# Refining a minibinder against a helix-turn-helix transcriptional regulator

The target is a helix-turn-helix transcriptional regulator from Alphaproteobacteria.

Target sequence: MLSEVADDLETILHAPSAQAASRTFFGMAERYGASYLQTRTYRRPEGALTSERHFSAGGVVLRIAPDCWPDSEAFRYVCFECNPLLDAIRQNRTLYRFEDFAPRRERRFGRYWDALSEARIASTLCSTSYGSSGKIASLHLGFATRDKDPSQTRALQMAGLLLTERLIELAEVDPPPPVQLTRRELDSLRLVAEGKTDWDVARILGISESTARFHIDNARRKLDAVSRAQAVAKIAHRGLL

Starting binder sequence: MREERRELRRALEFMLEEDMTPVEVLDALIEILPQMPLELRRQIKEAMYRVMAAADSDGYPDVIRDAIRELREADEAER

Folding the sequences together gives this model.
Amino acid sequence: MLSEVADDLETILHAPSAQAASRTFFGMAERYGASYLQTRTYRRPEGALTSERHFSAGGVVLRIAPDCWPDSEAFRYVCFECNPLLDAIRQNRTLYRFEDFAPRRERRFGRYWDALSEARIASTLCSTSYGSSGKIASLHLGFATRDKDPSQTRALQMAGLLLTERLIELAEVDPPPPVQLTRRELDSLRLVAEGKTDWDVARILGISESTARFHIDNARRKLDAVSRAQAVAKIAHRGLL
Amino acid sequence: MREERRELRRALEFMLEEDMTPVEVLDALIEILPQMPLELRRQIKEAMYRVMAAADSDGYPDVIRDAIRELREADEAER
């Protein structure tokens, strides 16, 4: 079993990009029943680790999931209303399963597992590697069944750790930015810095006023700023204007 | 770096002396890996790959011996 994954591991360890490494890994893991994958390379958010800060750090490299999943209410629930996996990051865990932080025996996680079933996730194998300057590379590998051969599980866990270690290695050469403002968030905050109102921002960018406000508020929270003025000061300090 | 490299080399020597199985070696390397500087983590990844590839072969112990030799050579090159 261990030797059966070795050829794919050589390719992963020498992959030229995070995307190529992730794709090779999923191709291997799919042969053993994997149906879901998400890999990310990002920086640990500044301040208290909240669901919003963790999500806003972005950095998704590859996601293999049902097409509707990222836009679903189920996704929003597990990401923002009940996200026990933040504790894995708080604890600097390297290998884990969702069950380690959302035990099925606890009734409060019933809705959590129901939501995950919409992504056909009945069980998981997860790995996380940690690099310099707060870099994090993570793998969430999902399976539609709960029954896994122990030998396969061990081989996939070891391969998953080698994947996230490769992702960290790649991130050390081409690091993610410290704060990942979207294009719209940055454009909006630059216009705020010029003295534009939400209405002006909306008109200039061709979006609704409520959408402009949403981008500005997201940018503010990502920067851990208590006001728009402080958010503007922080991007000016970082040379993003 | 020299101290962390020596620690890794001694851990591999212990694994060889104790005739640890491929699975036992991989479990130990998984525990060691996040504690090492990033450069050594690259070498640990390569060692883990080689142990996995050789897990069912007669050549398995040579993988560990080769890893020990490579660490010793890196130590000497740094002088």

Every structure and binding effect described here is a computed prediction, not a measurement.

## Round 1: L38->D + A53->M

On the binder's third helix, L38 rests against target E172, while A53 grazes target S3 and A6. The variant is expected to be a much weaker binder than the starting design and is dropped.

D38 hydrogen-bonds to target S132, and M53 meets target A6. Placing a carboxylate near the acidic E172 may be costly, though the two substitutions' effects cannot be separated.

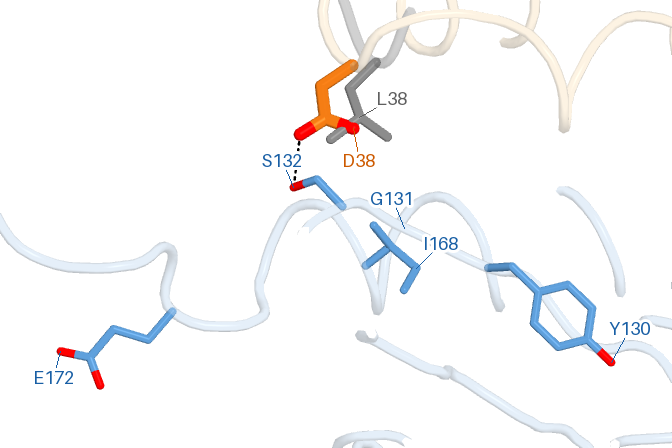
L38->D, with the old side chain gray, the new one orange, and target residues including S132, I168 and E172 blue. Throughout, dashed lines are the polar contacts of just the one model drawn; the discussion ignores those that don't recur across predictions.

## Round 2: R41->K + Y49->R

On the same helix, binder R41 forms a salt bridge with target E165 and a hydrogen bond to the target's Y130 backbone. Binder Y49 covers target A6, L9, E10 and L13, hydrogen-bonding to E10. A much weaker binder is expected, so the starting design stays.

K41 keeps the salt bridge but loses the backbone bond. R49 pairs with E10 and leaves A6. Lysine may be unable to replace arginine's several hydrogen-bond donors, and a charge may sit poorly beside the target's leucines.

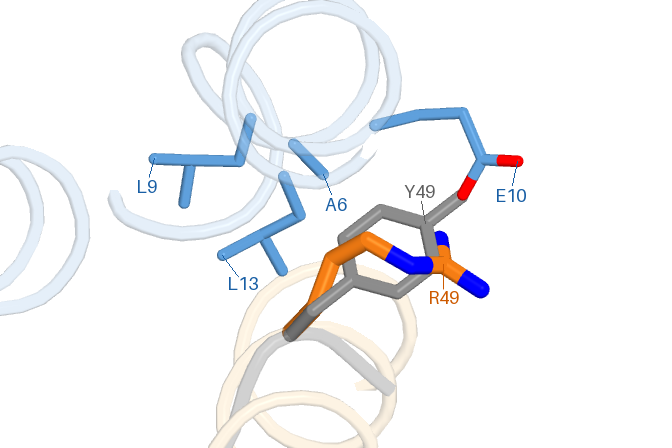
Y49->R beside target A6, L9, E10 and L13.

## Round 3: E7->L + D27->E

Binder E7, on the first helix, has no lasting target contact, while D27, on the second, forms a salt bridge with target R154. Predicted binding is essentially unchanged, and neither substitution is kept.

L7 also stays off the target, and E27 only brushes target R154 and M158. This suggests that the salt bridge contributes little in this design.

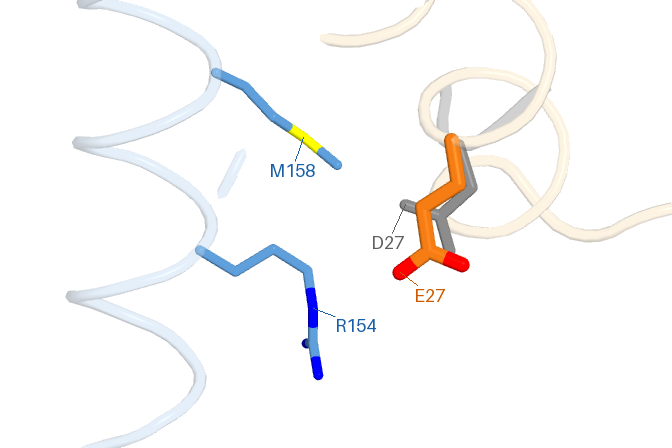
D27->E near target R154 and M158.

## Round 4: R42->M + K45->F

Binder R42 and K45, on the third helix, both form salt bridges with target E169, and K45 also lies along target L13, L162 and E165. This design is expected to be a far weaker binder and is discarded.

Its placement on the target is too uncertain to describe new contacts. Removing both positive partners of E169 is a plausible cause.

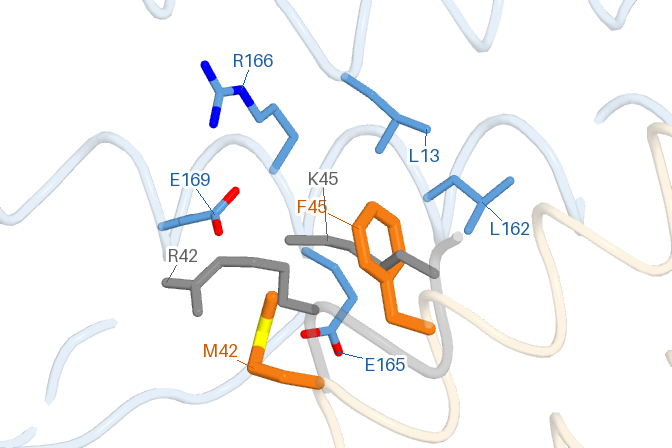
R42->M + K45->F with target L13, L162, E165, R166 and E169.

## Round 5: E7->L + Y49->V

Binder E7 lies outside the interface, whereas Y49 spans target A6, L9, E10 and L13 and hydrogen-bonds to E10. The result is expected to be a stronger binder and becomes the best design so far, with both substitutions carried forward.

L7 still makes no stable contact. V49 retains L9, E10 and L13 without the hydrogen bond, while binder L33 gains target L161 and binder M52 gains target L162. A compact nonpolar residue may let the helices settle more snugly, although valine is not tested alone.

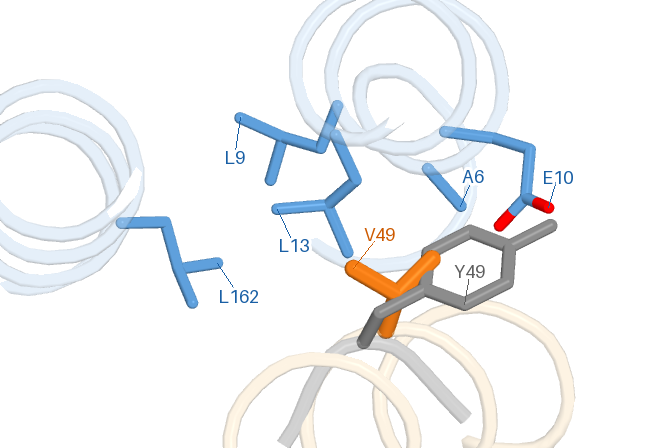
Y49->V among target A6, L9, E10, L13 and L162.

## Round 6: P34->M + M52->R

Binder P34, on the second helix, touches target T94. Binder M52, on the third, nestles among target L2, L9, M158 and L162, with a backbone hydrogen bond to target S3. Compared with the best design so far, the variant is expected to be a much weaker binder, and it is set aside.

M34 still meets T94, but R52 retains only M158 and loses the backbone bond. This hydrophobic pocket probably cannot compensate for stripping water from a charged group.

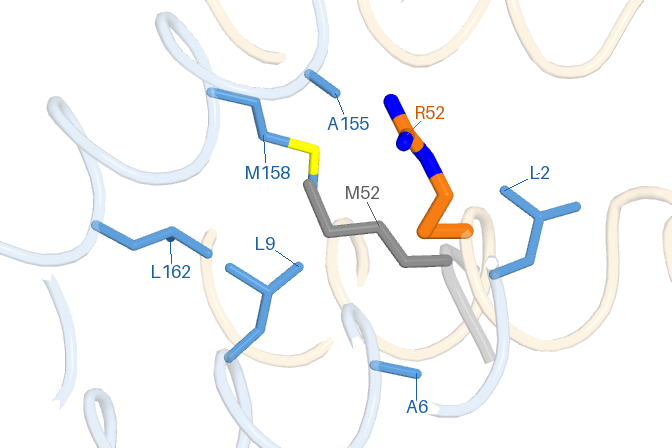
M52->R with target L2, L9, M158 and L162.

## Round 7: I30->T + K45->R

Binder I30, on the second helix, contacts target M158 and L161. Binder K45 runs past target L13, L162 and E165 and pairs with E169. The prediction is a stronger binder, so both substitutions join the best design so far.

T30 touches only L161, and R45 has the same partners as the lysine. These contacts do not explain the gain, though arginine's broader charged group might suit the target's neighboring glutamates.

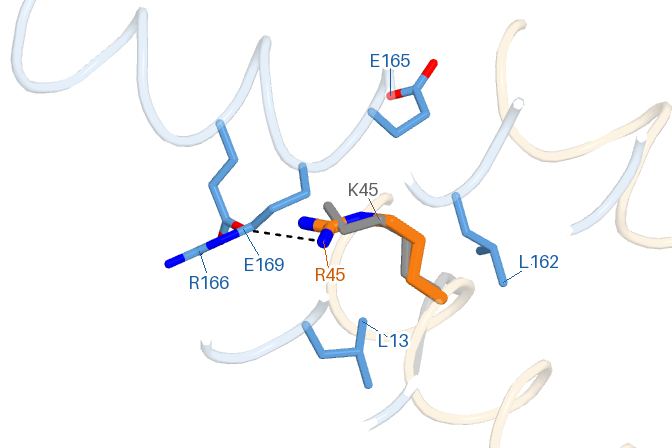
K45->R alongside target L13, L162, E165 and E169.

## Round 8: L26->M + R42->H

Binder L26, on the second helix, sits against target L2 and M158. Binder R42 pairs with target E169, hydrogen-bonds to target H14 and lies near the target's positive R166. Together the substitutions are expected to give a weaker binder, and neither is retained.

M26 loses L2, and H42 offers E169 only a hydrogen bond. Binder M52 also slips away from target M158 and L162. Looser hydrophobic packing, the missing salt bridge or both could be responsible.

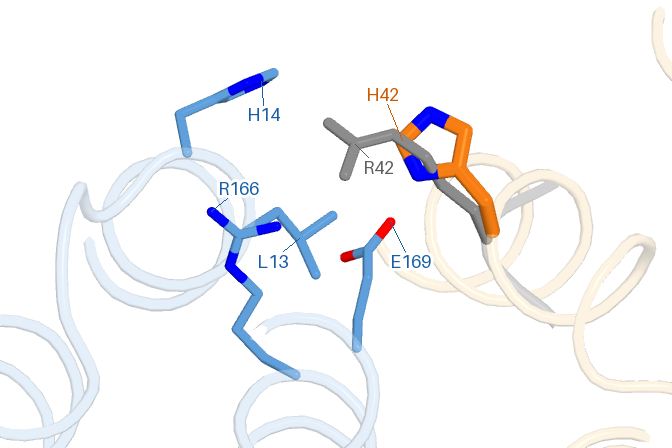
R42->H near target L13, H14, R166 and E169.

## Round 9: R42->M + R45->K

Both binder arginines form salt bridges with target E169. R42 also bonds to target H14, while R45 lies across target L13, L162 and E165. The variant is expected to be a weaker binder and goes no further.

K45 preserves the contacts at its position, but M42 merely leans on E169. The loss may reflect the missing polar interactions at 42, the partial reversal of round 7, or both.

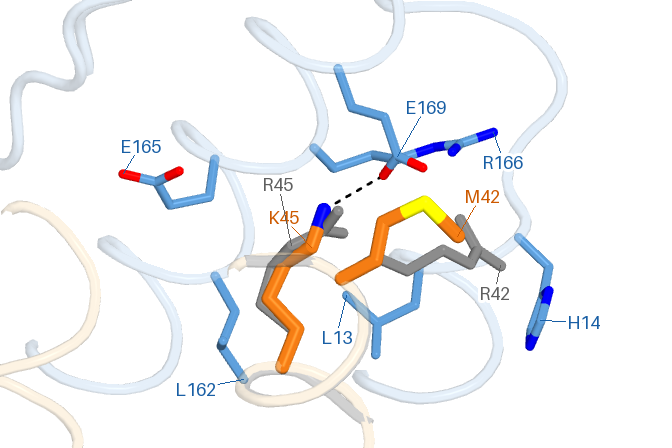
R42->M + R45->K with target H14, L162, E165 and E169.

## Round 10: D27->E + M52->F

Binder D27 pairs with target R154, and binder M52 occupies the pocket lined by target L2, L9, M158 and L162. This combination is expected to be a stronger binder and takes over as the best design so far.

E27 keeps the salt bridge and also lies against R154. F52 gives up M158 but adds target V5 and A6, preserving the backbone bond to target S3. The ring plausibly fills the pocket better. E27 may contribute too, since it engages R154 more closely than in round 3.

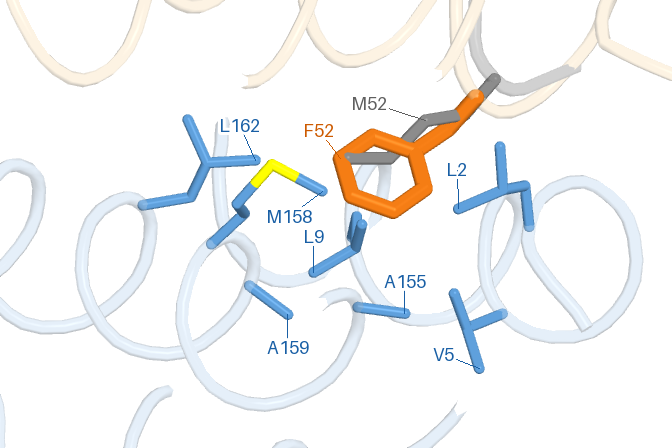
M52->F among target L2, V5, L9, M158 and L162.

## Round 11: L33->F + L38->I

Binder L33, on the second helix, contacts target L161 and E165, and binder L38 contacts target E172. A weaker binder is expected, so both leucines stay.

F33 holds only L161, I38 just skims target G131, S132, I168 and E172, and binder P34 loses target T94. Both replacements are hydrophobic, which suggests that shape matters at one or both sites: phenylalanine is bulkier, and isoleucine branches nearer the backbone.

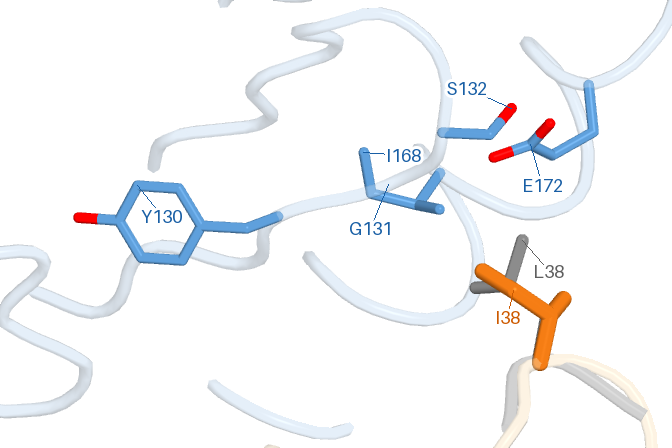
L38->I beside target G131, S132, I168 and E172.

## Round 12: T30->Y + F52->M

Binder T30 touches target L161, while F52 reaches target L2, V5, A6, L9 and L162 and bonds to the S3 backbone. The new design is expected to be a weaker binder and is not adopted.

Y30 spreads over target L95, R154, Q157, M158 and L161. M52 regains M158 but loses V5, A6 and the backbone bond, and binder V23, P34 and A55 lose contacts too. The tyrosine's wider footprint apparently cannot offset these losses and might even cause some.

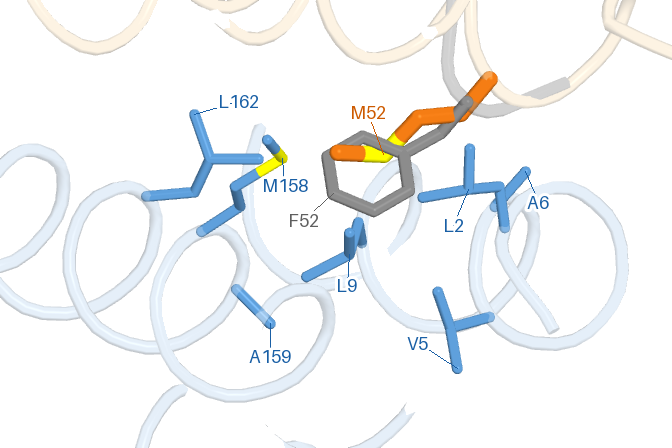
F52->M with target L2, V5, A6, L9, M158 and L162.

## Round 13: P22->W + V49->K

Binder P22, on the second helix, hardly reaches target L2, and V49 sits against target L9, E10 and L13. With these substitutions, the design is expected to be a far weaker binder, and both are dropped.

W22 now meets L2, but binder L26 loses it. K49 adds a salt bridge to E10, while binder E46 comes close to that same negative charge. As in round 2, a positive residue may be unsuitable at 49 despite its salt bridge, though tryptophan could also be displacing L26.

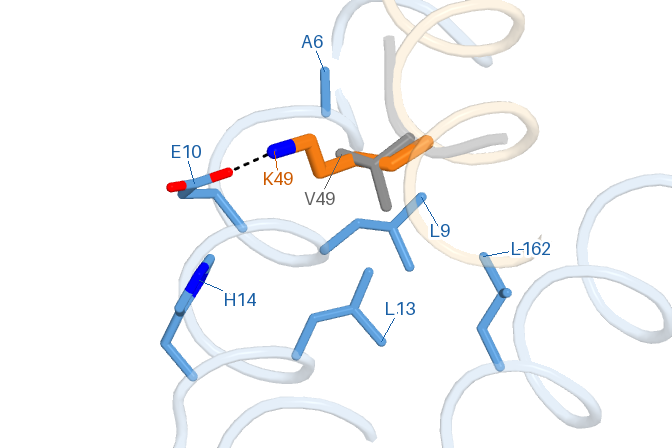
V49->K next to target L9, E10 and L13.

## Round 14: L33->I + A74->E

Binder L33 rests on target L161 and E165, while A74, on the fourth helix, has no persistent target contact. The variant is expected to bind about as well, leaving the best design so far unchanged.

I33 keeps both partners, and E74 stays clear of the target. A similarly sized aliphatic side chain seems acceptable at 33.

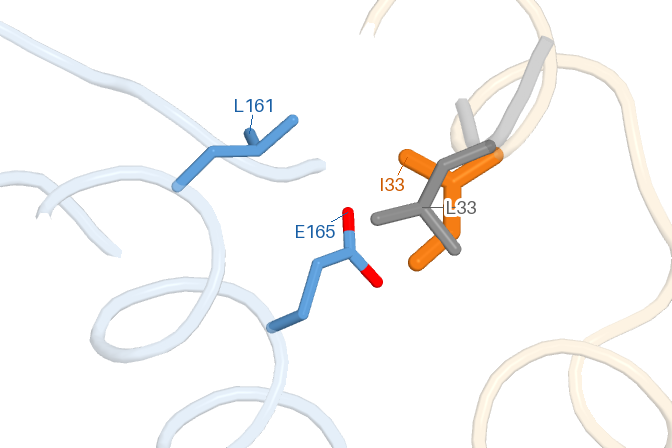
L33->I beside target L161 and E165.

## Round 15: E27->W + F52->Y

Binder E27 pairs with target R154, and F52 fills the space between target L2, V5, A6, L9 and L162. Neither a stronger nor a weaker binder is expected, so E27 and F52 remain.

W27 trades the salt bridge for packing against target L95, R154 and M158. Y52 keeps the ring's contacts and adds hydrogen bonds to the target backbone at A155 and A159. Those bonds may only repay the cost of burying a hydroxyl, or the substitutions may offset each other.

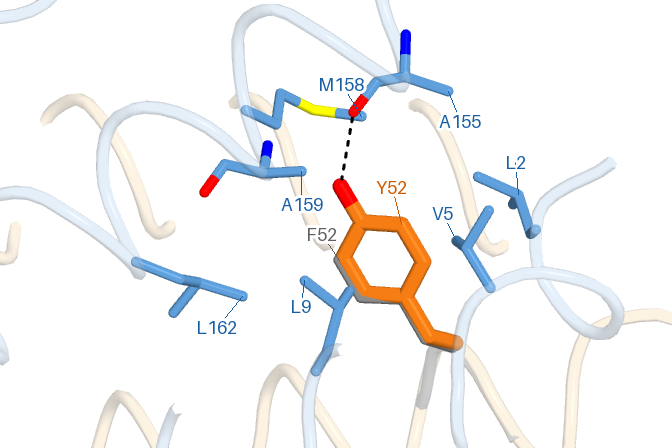
F52->Y among target L2, V5, L9, A155, A159 and L162.

## Round 16: V23->L + T30->S

On the binder's second helix, V23 touches target R154 and T30 touches target L161. Expected binding is about level with the best design so far, and the pair is not carried forward.

L23 adds target S151, and S30 shifts to target M158. Meanwhile binder L26 loses M158 and binder L33 loses L161, so small gains and losses may cancel.

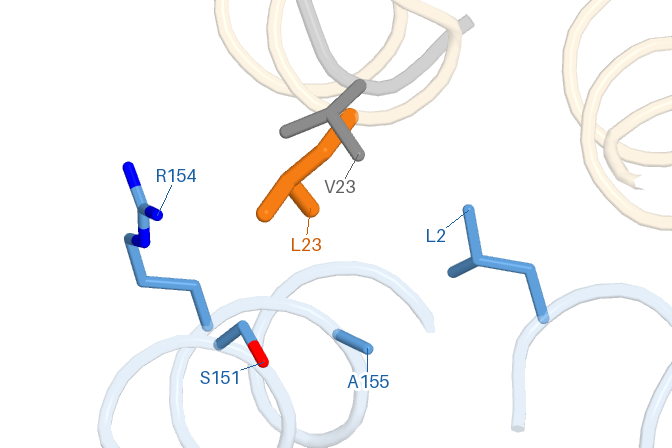
V23->L near target L2, S151, R154 and A155.

## Round 17: L33->P + A55->M

Binder L33 lies against target L161 and E165, and A55, at the end of the third helix, touches target L2. This variant is expected to be a much weaker binder and is discarded.

P33 has no stable target contact, M55 only grazes target L2 and S3, and binder F52 loses its backbone bond. Proline lacks the amide hydrogen used in helical bonding and may distort the second helix, while methionine may be too large for position 55.

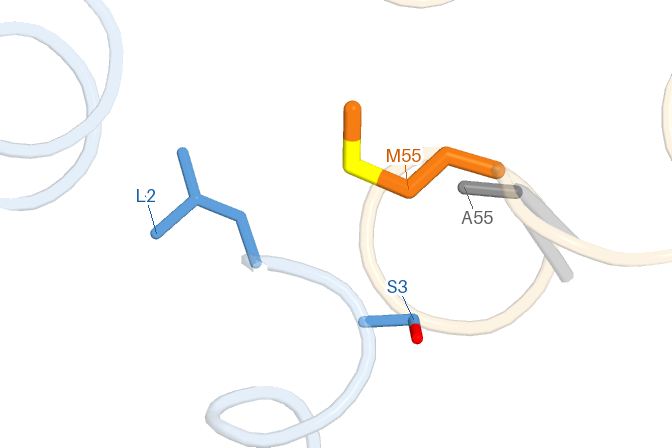
A55->M beside target L2 and S3.

## The final design

The best design overall comes from round 10 and carries E7->L + D27->E + I30->T + K45->R + Y49->V + M52->F. It is expected to be a much stronger binder than the starting design, and its interface is modelled with confidence.

Final binder sequence: MREERRLLRRALEFMLEEDMTPVEVLEALTEILPQMPLELRRQIREAMVRVFAAADSDGYPDVIRDAIRELREADEAER

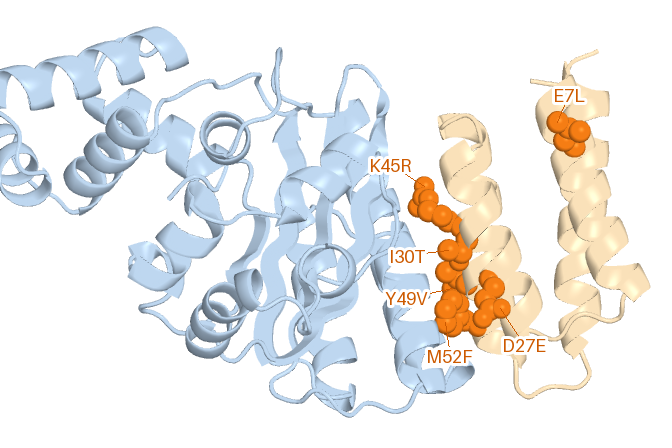
The final complex, with the target pale blue, the binder pale orange and the side chains that differ from the start as orange spheres.

## What this target wants from a binder

The binder's second and third helices carry the modelled interface. Because substitutions come in pairs, preferences at single positions are inferences.

Against the target's hydrophobic surface around L2, L9, L13 and L162, the predictions favor an aromatic ring at binder position 52 and a compact nonpolar residue at 49, supported by binder L26, M48 and A55. Facing target E165 and E169, they favor arginines at binder positions 41, 42 and 45. Leucine or isoleucine suits binder position 33 against target L161, and leucine remains the choice at 38. Binder positions 23 and 27, beside target R154, appear more tolerant, and a small residue such as threonine or serine serves at 30.

The predictions disfavor designs that put positive charge at binder position 49 or 52, remove it opposite target E169, or introduce aspartate at 38 or proline at 33. They tend to favor well-fitted hydrophobic packing beside an intact arginine cluster over extra salt bridges or contacts gained at the expense of either.